A nanobody against a Planctomycetota LSM domain-containing protein

The nanobody covered a surface of the target, an LSM domain-containing protein from Planctomycetota, made of several strands and the helices and loops beside them. Hydrophobic side chains lay there among acidic and basic ones. All structures and outcomes described here were predicted by computation, and none was measured.

Target sequence: MGRSVEESLVEELAGLVGRPVVLDTAGSVVYLGTLLKISGAGFWLGDADLHDTSEGHATKEGYILEAKNVGIRVNRKHLFVLRSAVISLSALEDVSDS

Starting nanobody: QVQLQESGGGLVQPGGSLRLSCAASGLVSRYALMSWYRQAPGKERELVATTVLGSDYIQYADSVKGRFTISRDNAKNTVSLQMNSLKPEDTAVYYCNLRNAQGARTTDYWGQGTQVTVSS

Predicted structure:
């Protein structure tokens, strides 16, 4: 029995729905927000921060750690992120302190 | 800090209907995930239906699609499960679950469960 891409994503990521997450990209952009919905095309985030670290002096990791500790600086109420843009997804709670 | 109040369980004949309700009180986050789970004797607990408050996200288990409908009242932090065309295999204890986010941390809250029995 084969599974669609969407079914596979839901199976692997369902435990993250309702949690604040980090969606990493290959470049300088990071997406933070509450994971609301998973589809084969991508991810819906609520109370999200679309942030391009090339616009400031903080590193991507420093920015993510700040968000874990002090909260997400919301600049998008609802945001859909294309699956093809994302290289990894993790719970914000699981970001390691260094 | 979050309390869940379940209601609506009972005994019903096959083909009948019941409506379950779960009201959350306390500090409930804007996008809290509210779900119904069920557990029959000798079986693992399974997800029945889920929704996110403040959004249109809804998911159903395949076994209940077309027969069960989850609905929500975001202002009252309440979800309901309308169960139609009930079958003996729907017999289980039904649990309300709420997943709440506070900062980066999430916490699951569970109700005490309500029995649904479908029997001729």

Residues are numbered sequentially along each chain, without an antibody numbering scheme. Every swap was made in the binder, and each round was compared with the parent sequence, the best design up to that point.

Round 1. Once Val52→Phe/Arg99→Ile/Thr106→Lys was introduced, the predicted interaction weakened. In the parent, Val52 had grazed target Val17 and Leu36, Arg99 had hydrogen-bonded to the backbone of target Gly15, and Thr106 to target Arg19 and Glu93. The variant could not be placed reliably. Isoleucine cannot make arginine's side-chain bond, and lysine might repel Arg19, but neither effect was isolated.

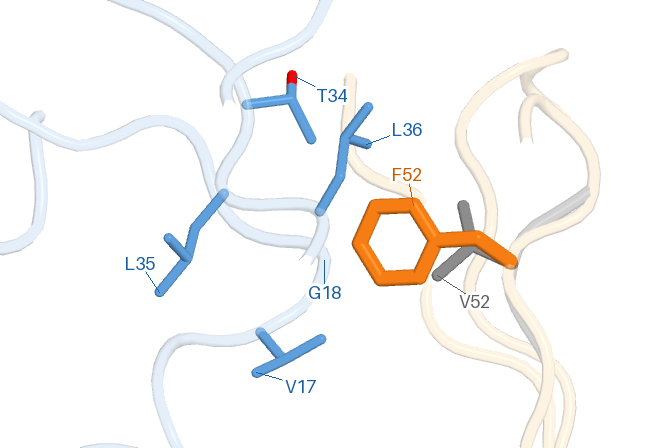
Val52→Phe near target Val17 and Leu36, with the variant laid onto the earlier pose and, as in all close-ups, the old side chain gray, the new one orange and target residues blue. These views use one predicted model apiece and draw its polar contacts as dashes; the text counts only contacts that most of the models share.

Round 2. The Arg30→Lys/Tyr31→Gln/Gly54→Arg mutant was expected to bind less avidly than the parent. In CDR1, Arg30 had formed a salt bridge with target Asp47, while Tyr31 lay against target Leu36, Gly46 and Asp47 and hydrogen-bonded to His78, which binder Gly54 only brushed. No dependable pose emerged, though losing the broad aromatic ring was a plausible cause.

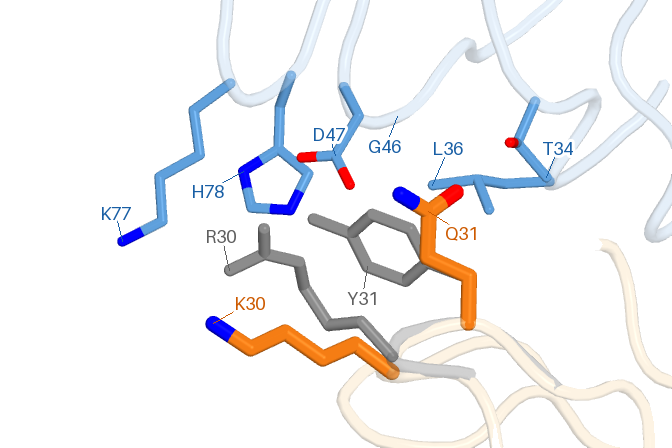
Tyr31→Gln and Arg30→Lys near target Leu36, Asp47 and His78, with the variant laid onto the earlier pose.

Round 3. With Arg30→Gly, the modelled hold on the target loosened. Glycine had no side chain to pair with target Asp47, and the binder's placement became uncertain. This lone swap suggested that the salt bridge helped, although added loop flexibility could also have mattered.

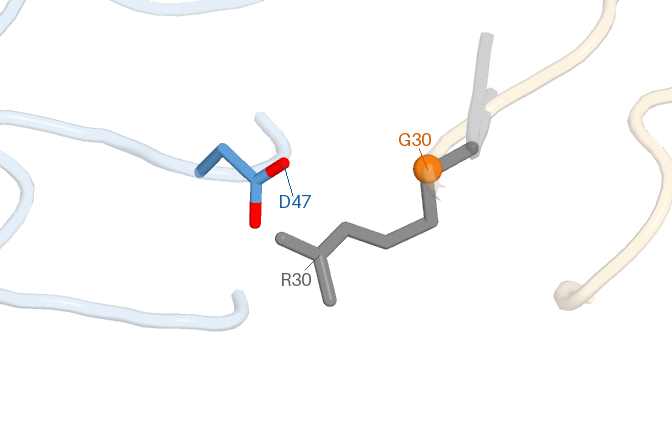
Arg30→Gly beside target Asp47.

Round 4. Arg30→Gly/Ala104→Thr/Thr106→Ser rendered the binder less potent in the prediction. In CDR3, Ala104 had nestled against target Lys68, Leu92 and Glu93, and Thr106 against target Arg19. The pose was again unresolved. Gly30 had been unfavorable alone, so little could be learned about the other swaps, and the starting sequence remained the parent.

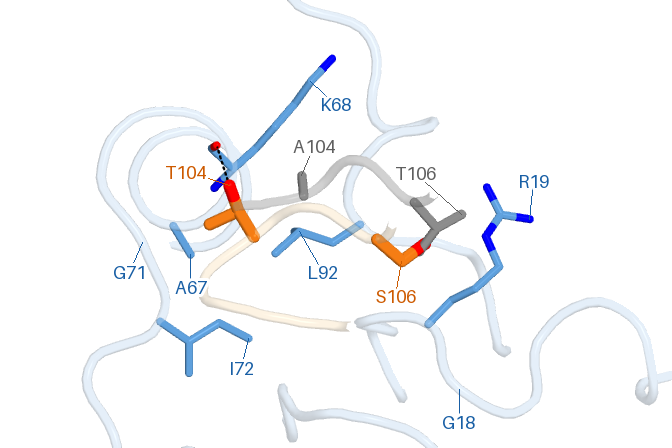
Ala104→Thr and Thr106→Ser near target Arg19, Lys68 and Leu92.

Round 5. Once Ser55→Phe was introduced, the predicted interaction strengthened greatly. This CDR2 serine had scarcely reached target Leu36, whereas phenylalanine rested against Leu36, Lys37, Trp44 and His78. The ring probably buried a largely nonpolar patch that serine had left open. Binder Tyr31 also gained packing with target His78, and binder Arg99 with target Gly18. Phe55 was carried forward.

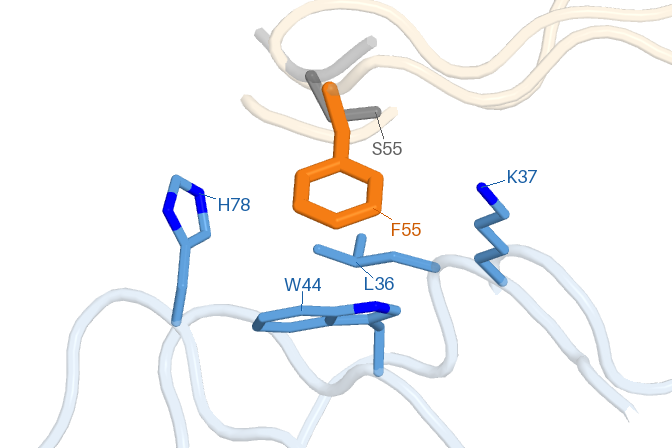
Ser55→Phe among target Leu36, Lys37, Trp44 and His78.

Round 6. The Leu33→Met mutant was expected to bind less avidly than the parent. Both side chains at this CDR1 position leaned against target Val17, so the contacts did not explain the decline. Leucine stayed.

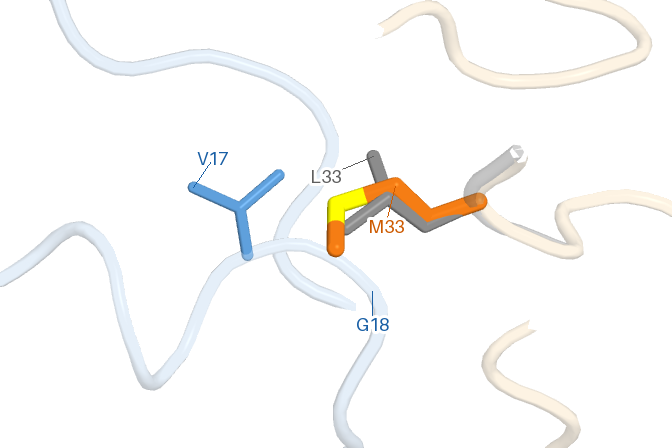
Leu33→Met beside target Val17 and Gly18.

Round 7. With Val52→Asn/Gly103→Ile/Thr106→Asn, the modelled hold loosened sharply. Asn52 traded packing against target Leu36 for a hydrogen bond to its backbone, and Ile103 only skimmed target Pro20, Ala67, Gly71 and Ile72. Asn106 still met target Arg19 but lost the backbone bond to Glu93, while binder Ala104 left target Lys68 and Leu92. A new salt bridge from binder Asp56 to target Lys37 apparently could not offset these losses.

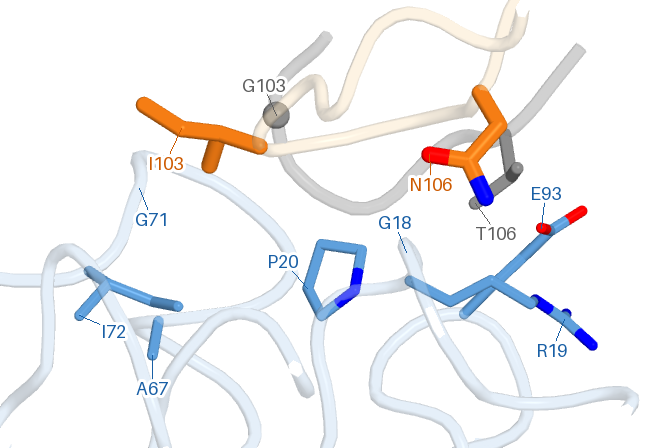
Thr106→Asn and Gly103→Ile near target Arg19, Pro20, Ile72 and Glu93.

Round 8. Tyr31→Lys rendered the binder far less potent in the prediction. Tyrosine had covered target Leu36, Gly46, Asp47 and His78, hydrogen-bonding to the last, and lysine left no credible pose. Even beside an aspartate, a flexible positive side chain seemed a poor substitute for the ring and its hydroxyl.

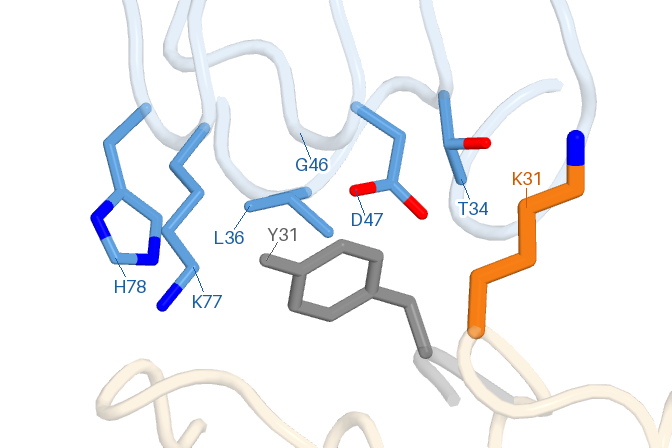
Tyr31→Lys near target Leu36, Gly46, Asp47 and His78.

Round 9. Once Leu33→Ala/Tyr57→Asp/Ile58→His was introduced, the predicted interaction strengthened. Asp57 gave up tyrosine's contact with target Val17 but formed a salt bridge with Lys37. His58 made a backbone hydrogen bond to that lysine, where isoleucine had made no stable contact. Ala33 only grazed target Val17 and Gly18. Binder Gln59 gained packing and a hydrogen bond at target Ile38, and framework Leu47 reached target Ala14, though binder Tyr31 and Phe55 lost packing with target His78 and Lys37, respectively. Closer pairing of CDR2 with the target strand may have accounted for the gain, and all three swaps were kept.

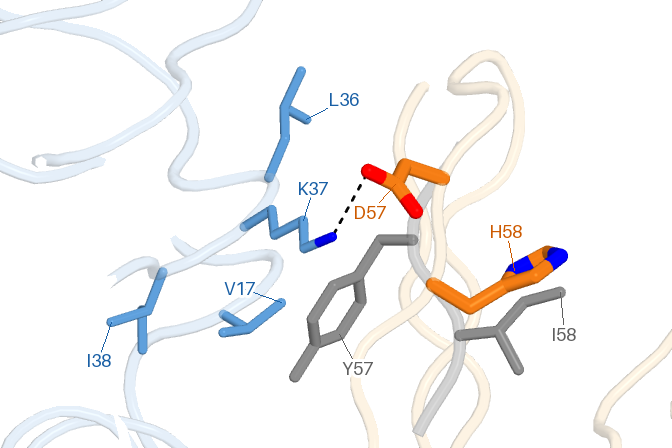
Tyr57→Asp and Ile58→His near target Val17, Lys37 and Ile38.

Round 10. The Arg30→Lys/Leu53→Phe/Gly54→Asn mutant was expected to bind more avidly than the parent. Lys30 kept the salt bridge to target Asp47 without arginine's packing, position 53 still had no lasting target contact, and Asn54 merely brushed target His78, as glycine had. Binder Ala33 settled against target Val17, but the contacts otherwise explained little. This variant became the parent sequence.

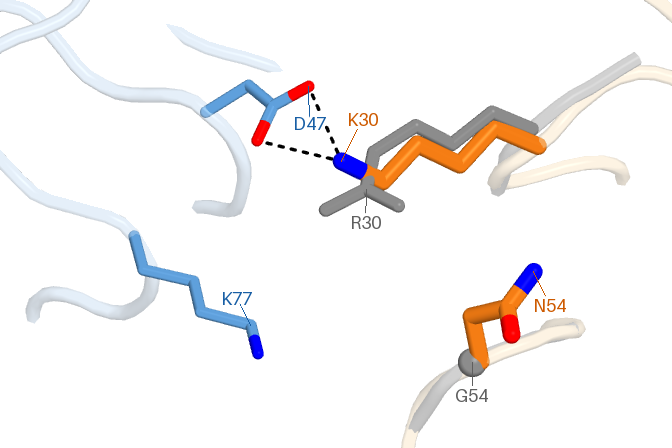
Arg30→Lys and Gly54→Asn near target Asp47 and Lys77.

Round 11. With Tyr31→Phe/Ala33→Leu/Phe55→Ser, the modelled hold loosened greatly. Phe31 retained the packing but lacked the hydroxyl that had bonded to target His78, and Leu33 still met target Val17. Ser55 abandoned target Leu36 and Trp44, and neighboring binder residues Val52, His58 and Gln59 lost contacts too. Given round 5, removing the ring at 55 probably contributed.

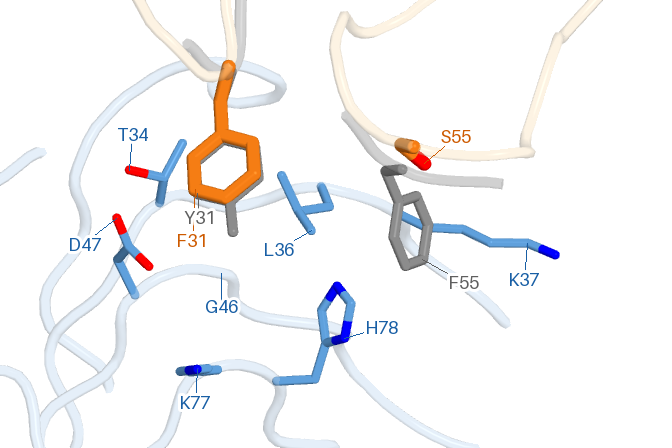
Tyr31→Phe and Phe55→Ser near target Leu36, Asp47 and His78.

Round 12. Phe55→Arg rendered the binder less potent in the prediction. Arginine reached target Leu36 but not Trp44, and salt bridges vanished between binder Asp57 and target Lys37 and between framework Lys65 and target Glu6. Length alone apparently could not replace the aromatic ring, and a positive charge near Lys37 may have been unwelcome.

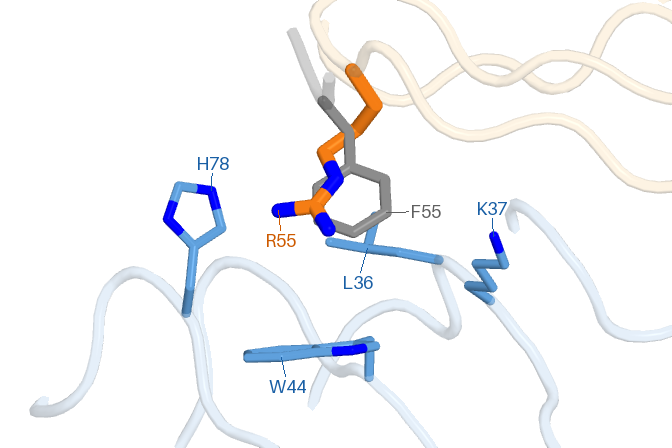
Phe55→Arg near target Leu36, Lys37 and Trp44.

Round 13. Once Phe55→Glu/Asp57→Tyr/Arg105→Leu was introduced, the predicted interaction weakened severely. The swaps removed the ring on target Leu36 and Trp44, the charge paired with target Lys37, and the arginine resting against target Glu93. The model found no trustworthy arrangement, leaving each swap's share unknown.

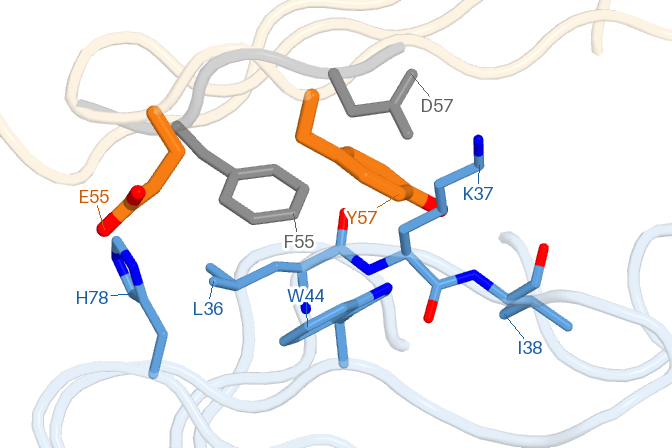
Asp57→Tyr and Phe55→Glu near target Leu36, Lys37 and Trp44, with the variant laid onto the earlier pose.

Round 14. The Arg105→His mutant was expected to bind about as well as the parent. Histidine preserved the packing against target Glu93 and added a hydrogen bond, suggesting that this CDR3 position did not require arginine specifically. With no clear gain, Arg105 stayed.

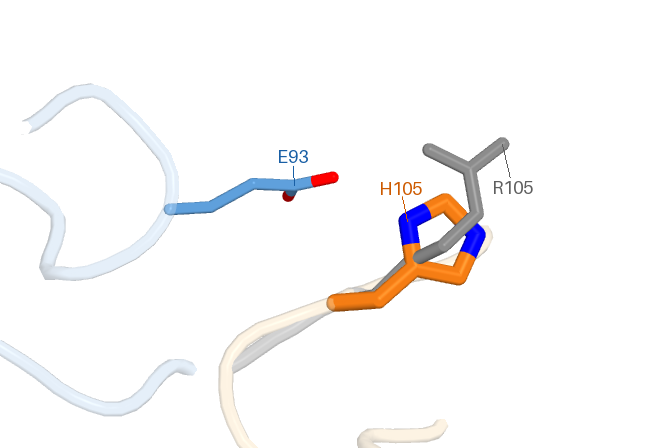
Arg105→His beside target Glu93.

Round 15. With Tyr31→Phe/Val52→Ala/Asn54→Ser, the modelled hold loosened markedly. This time Phe31 kept no stable target contact, while Ala52 still met target Leu36 and Ser54 still skimmed target His78. Target Val17 exchanged binder Ala33 for Thr50, and binder Arg99 shifted its packing from target Gly15 to Gly18. The missing tyrosine hydroxyl may have mattered, but it was not tested alone.

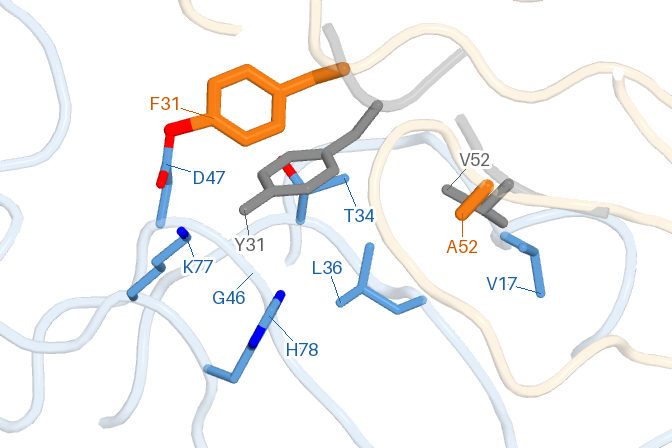
Tyr31→Phe and Val52→Ala near target Val17, Leu36 and His78.

Round 16. Phe55→Ser/Asp57→Tyr/His58→Ile rendered the binder much less potent in the prediction. These returns to the starting residues cost the contact with target Trp44 and both the salt bridge and the backbone bond to target Lys37. Binder Gln59 also lost its bond to target Ile38. Tyr57 spread over target Val17, Leu36 and Lys37, apparently without compensating.

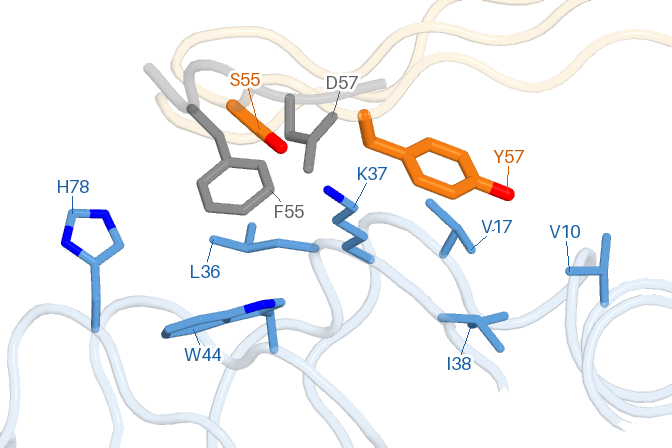
Asp57→Tyr and Phe55→Ser near target Val17, Leu36, Lys37 and Trp44.

Round 17. Once Tyr31→Thr/Arg99→Leu/Arg105→Leu was introduced, the predicted interaction weakened greatly. None of the new residues held a lasting target contact, and the pose shifted. Arg99 had hydrogen-bonded to the backbone of target Gly15 and Val17, which a leucine side chain cannot do. Binder Lys30, Ala33 and His58 also lost contacts, consistent with CDR1 and CDR3 anchors being removed together.

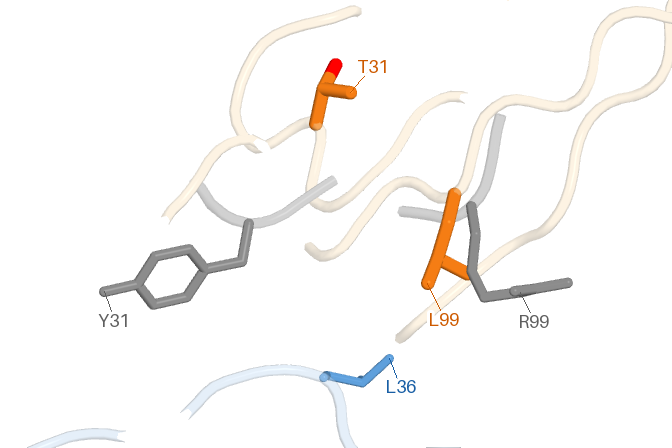
Arg99→Leu and Tyr31→Thr with target Leu36, the old binder laid onto the new pose.

Round 18. The Ala33→Leu/Phe55→Ser/His58→Ile mutant was expected to bind far less avidly than the parent. Leu33 maintained contact with target Val17, but Ser55 hardly reached target Leu36 and Ile58 lost the backbone bond to target Lys37. Binder Asp57, though unchanged, lost its salt bridge, suggesting that this pairing depended on its neighbors.

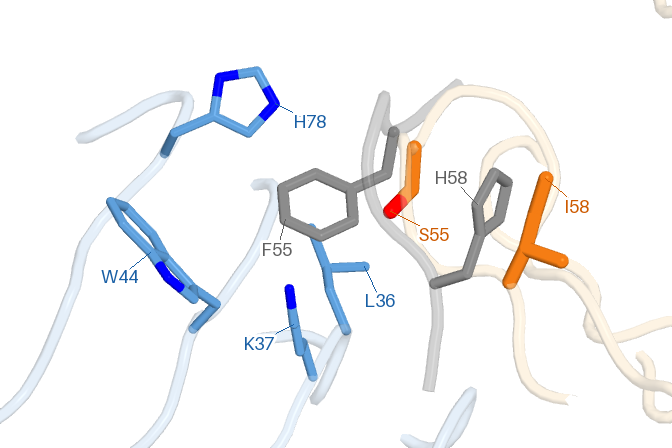
Phe55→Ser and His58→Ile near target Leu36, Lys37 and Trp44.

Round 19. With Tyr31→Glu/His58→Phe/Ala104→Val, the modelled hold loosened sharply. Glu31 replaced tyrosine's packing and hydrogen bond with a negative charge near target Asp47, probably a repulsive pairing. Phe58 only grazed target Lys37, without the backbone bond. Val104 added target Glu93 to its contacts and binder Thr50 reached target Val17, apparently too little to compensate.

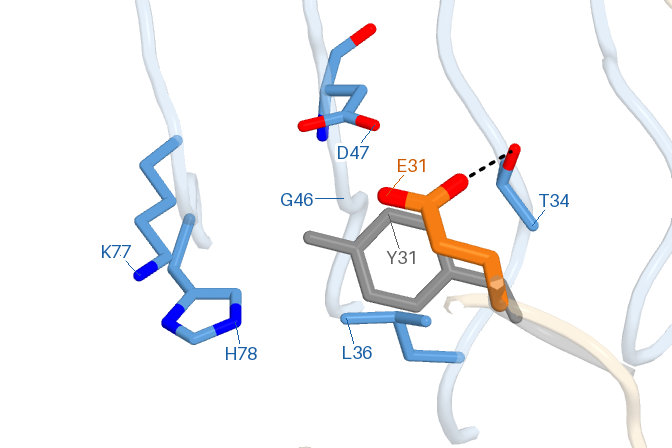
Tyr31→Glu near target Leu36, Asp47 and His78.

The best design was the one from round 10, carrying Arg30→Lys/Leu33→Ala/Leu53→Phe/Gly54→Asn/Ser55→Phe/Tyr57→Asp/Ile58→His. It was predicted to bind far better than the start, with a confidently modelled interface.

Final nanobody: QVQLQESGGGLVQPGGSLRLSCAASGLVSKYAAMSWYRQAPGKERELVATTVFNFDDHQYADSVKGRFTISRDNAKNTVSLQMNSLKPEDTAVYYCNLRNAQGARTTDYWGQGTQVTVSS

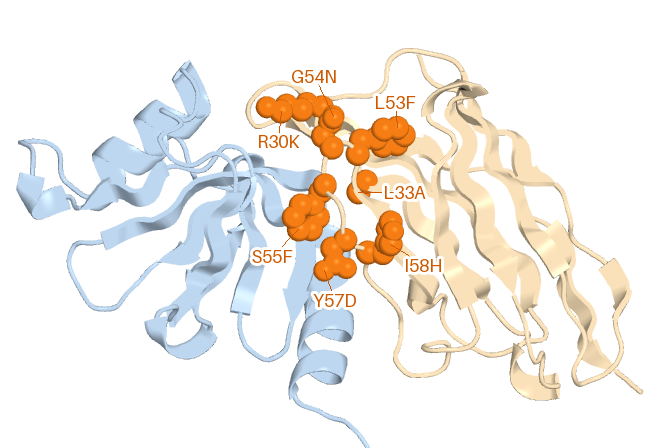
The whole final complex, with the target pale blue, the binder pale orange and side chains that differ from the start as orange spheres.

The predictions favored aromatic residues on either side of target Leu36: binder Phe55 reaching target Trp44, and binder Tyr31 covering target Thr34, Gly46 and Asp47 while bonding to His78. These had the clearest support from single swaps. They also favored a positive side chain at binder position 30 for target Asp47 and, as a group, binder Ala33 by target Val17 with Asp57 and His58 at target Lys37.

In CDR3, the favored designs kept Arg99 for the backbone of target Gly15 and Val17, a small Ala104 by target Lys68 and Leu92, and Thr106 bonding to target Arg19 and Glu93, though none was tested alone. Position 105 accepted arginine or histidine. The predictions argued against serine or a charged residue at 55, glycine at 30, methionine at 33, and replacing Tyr31, since every variant lacking that tyrosine fared worse.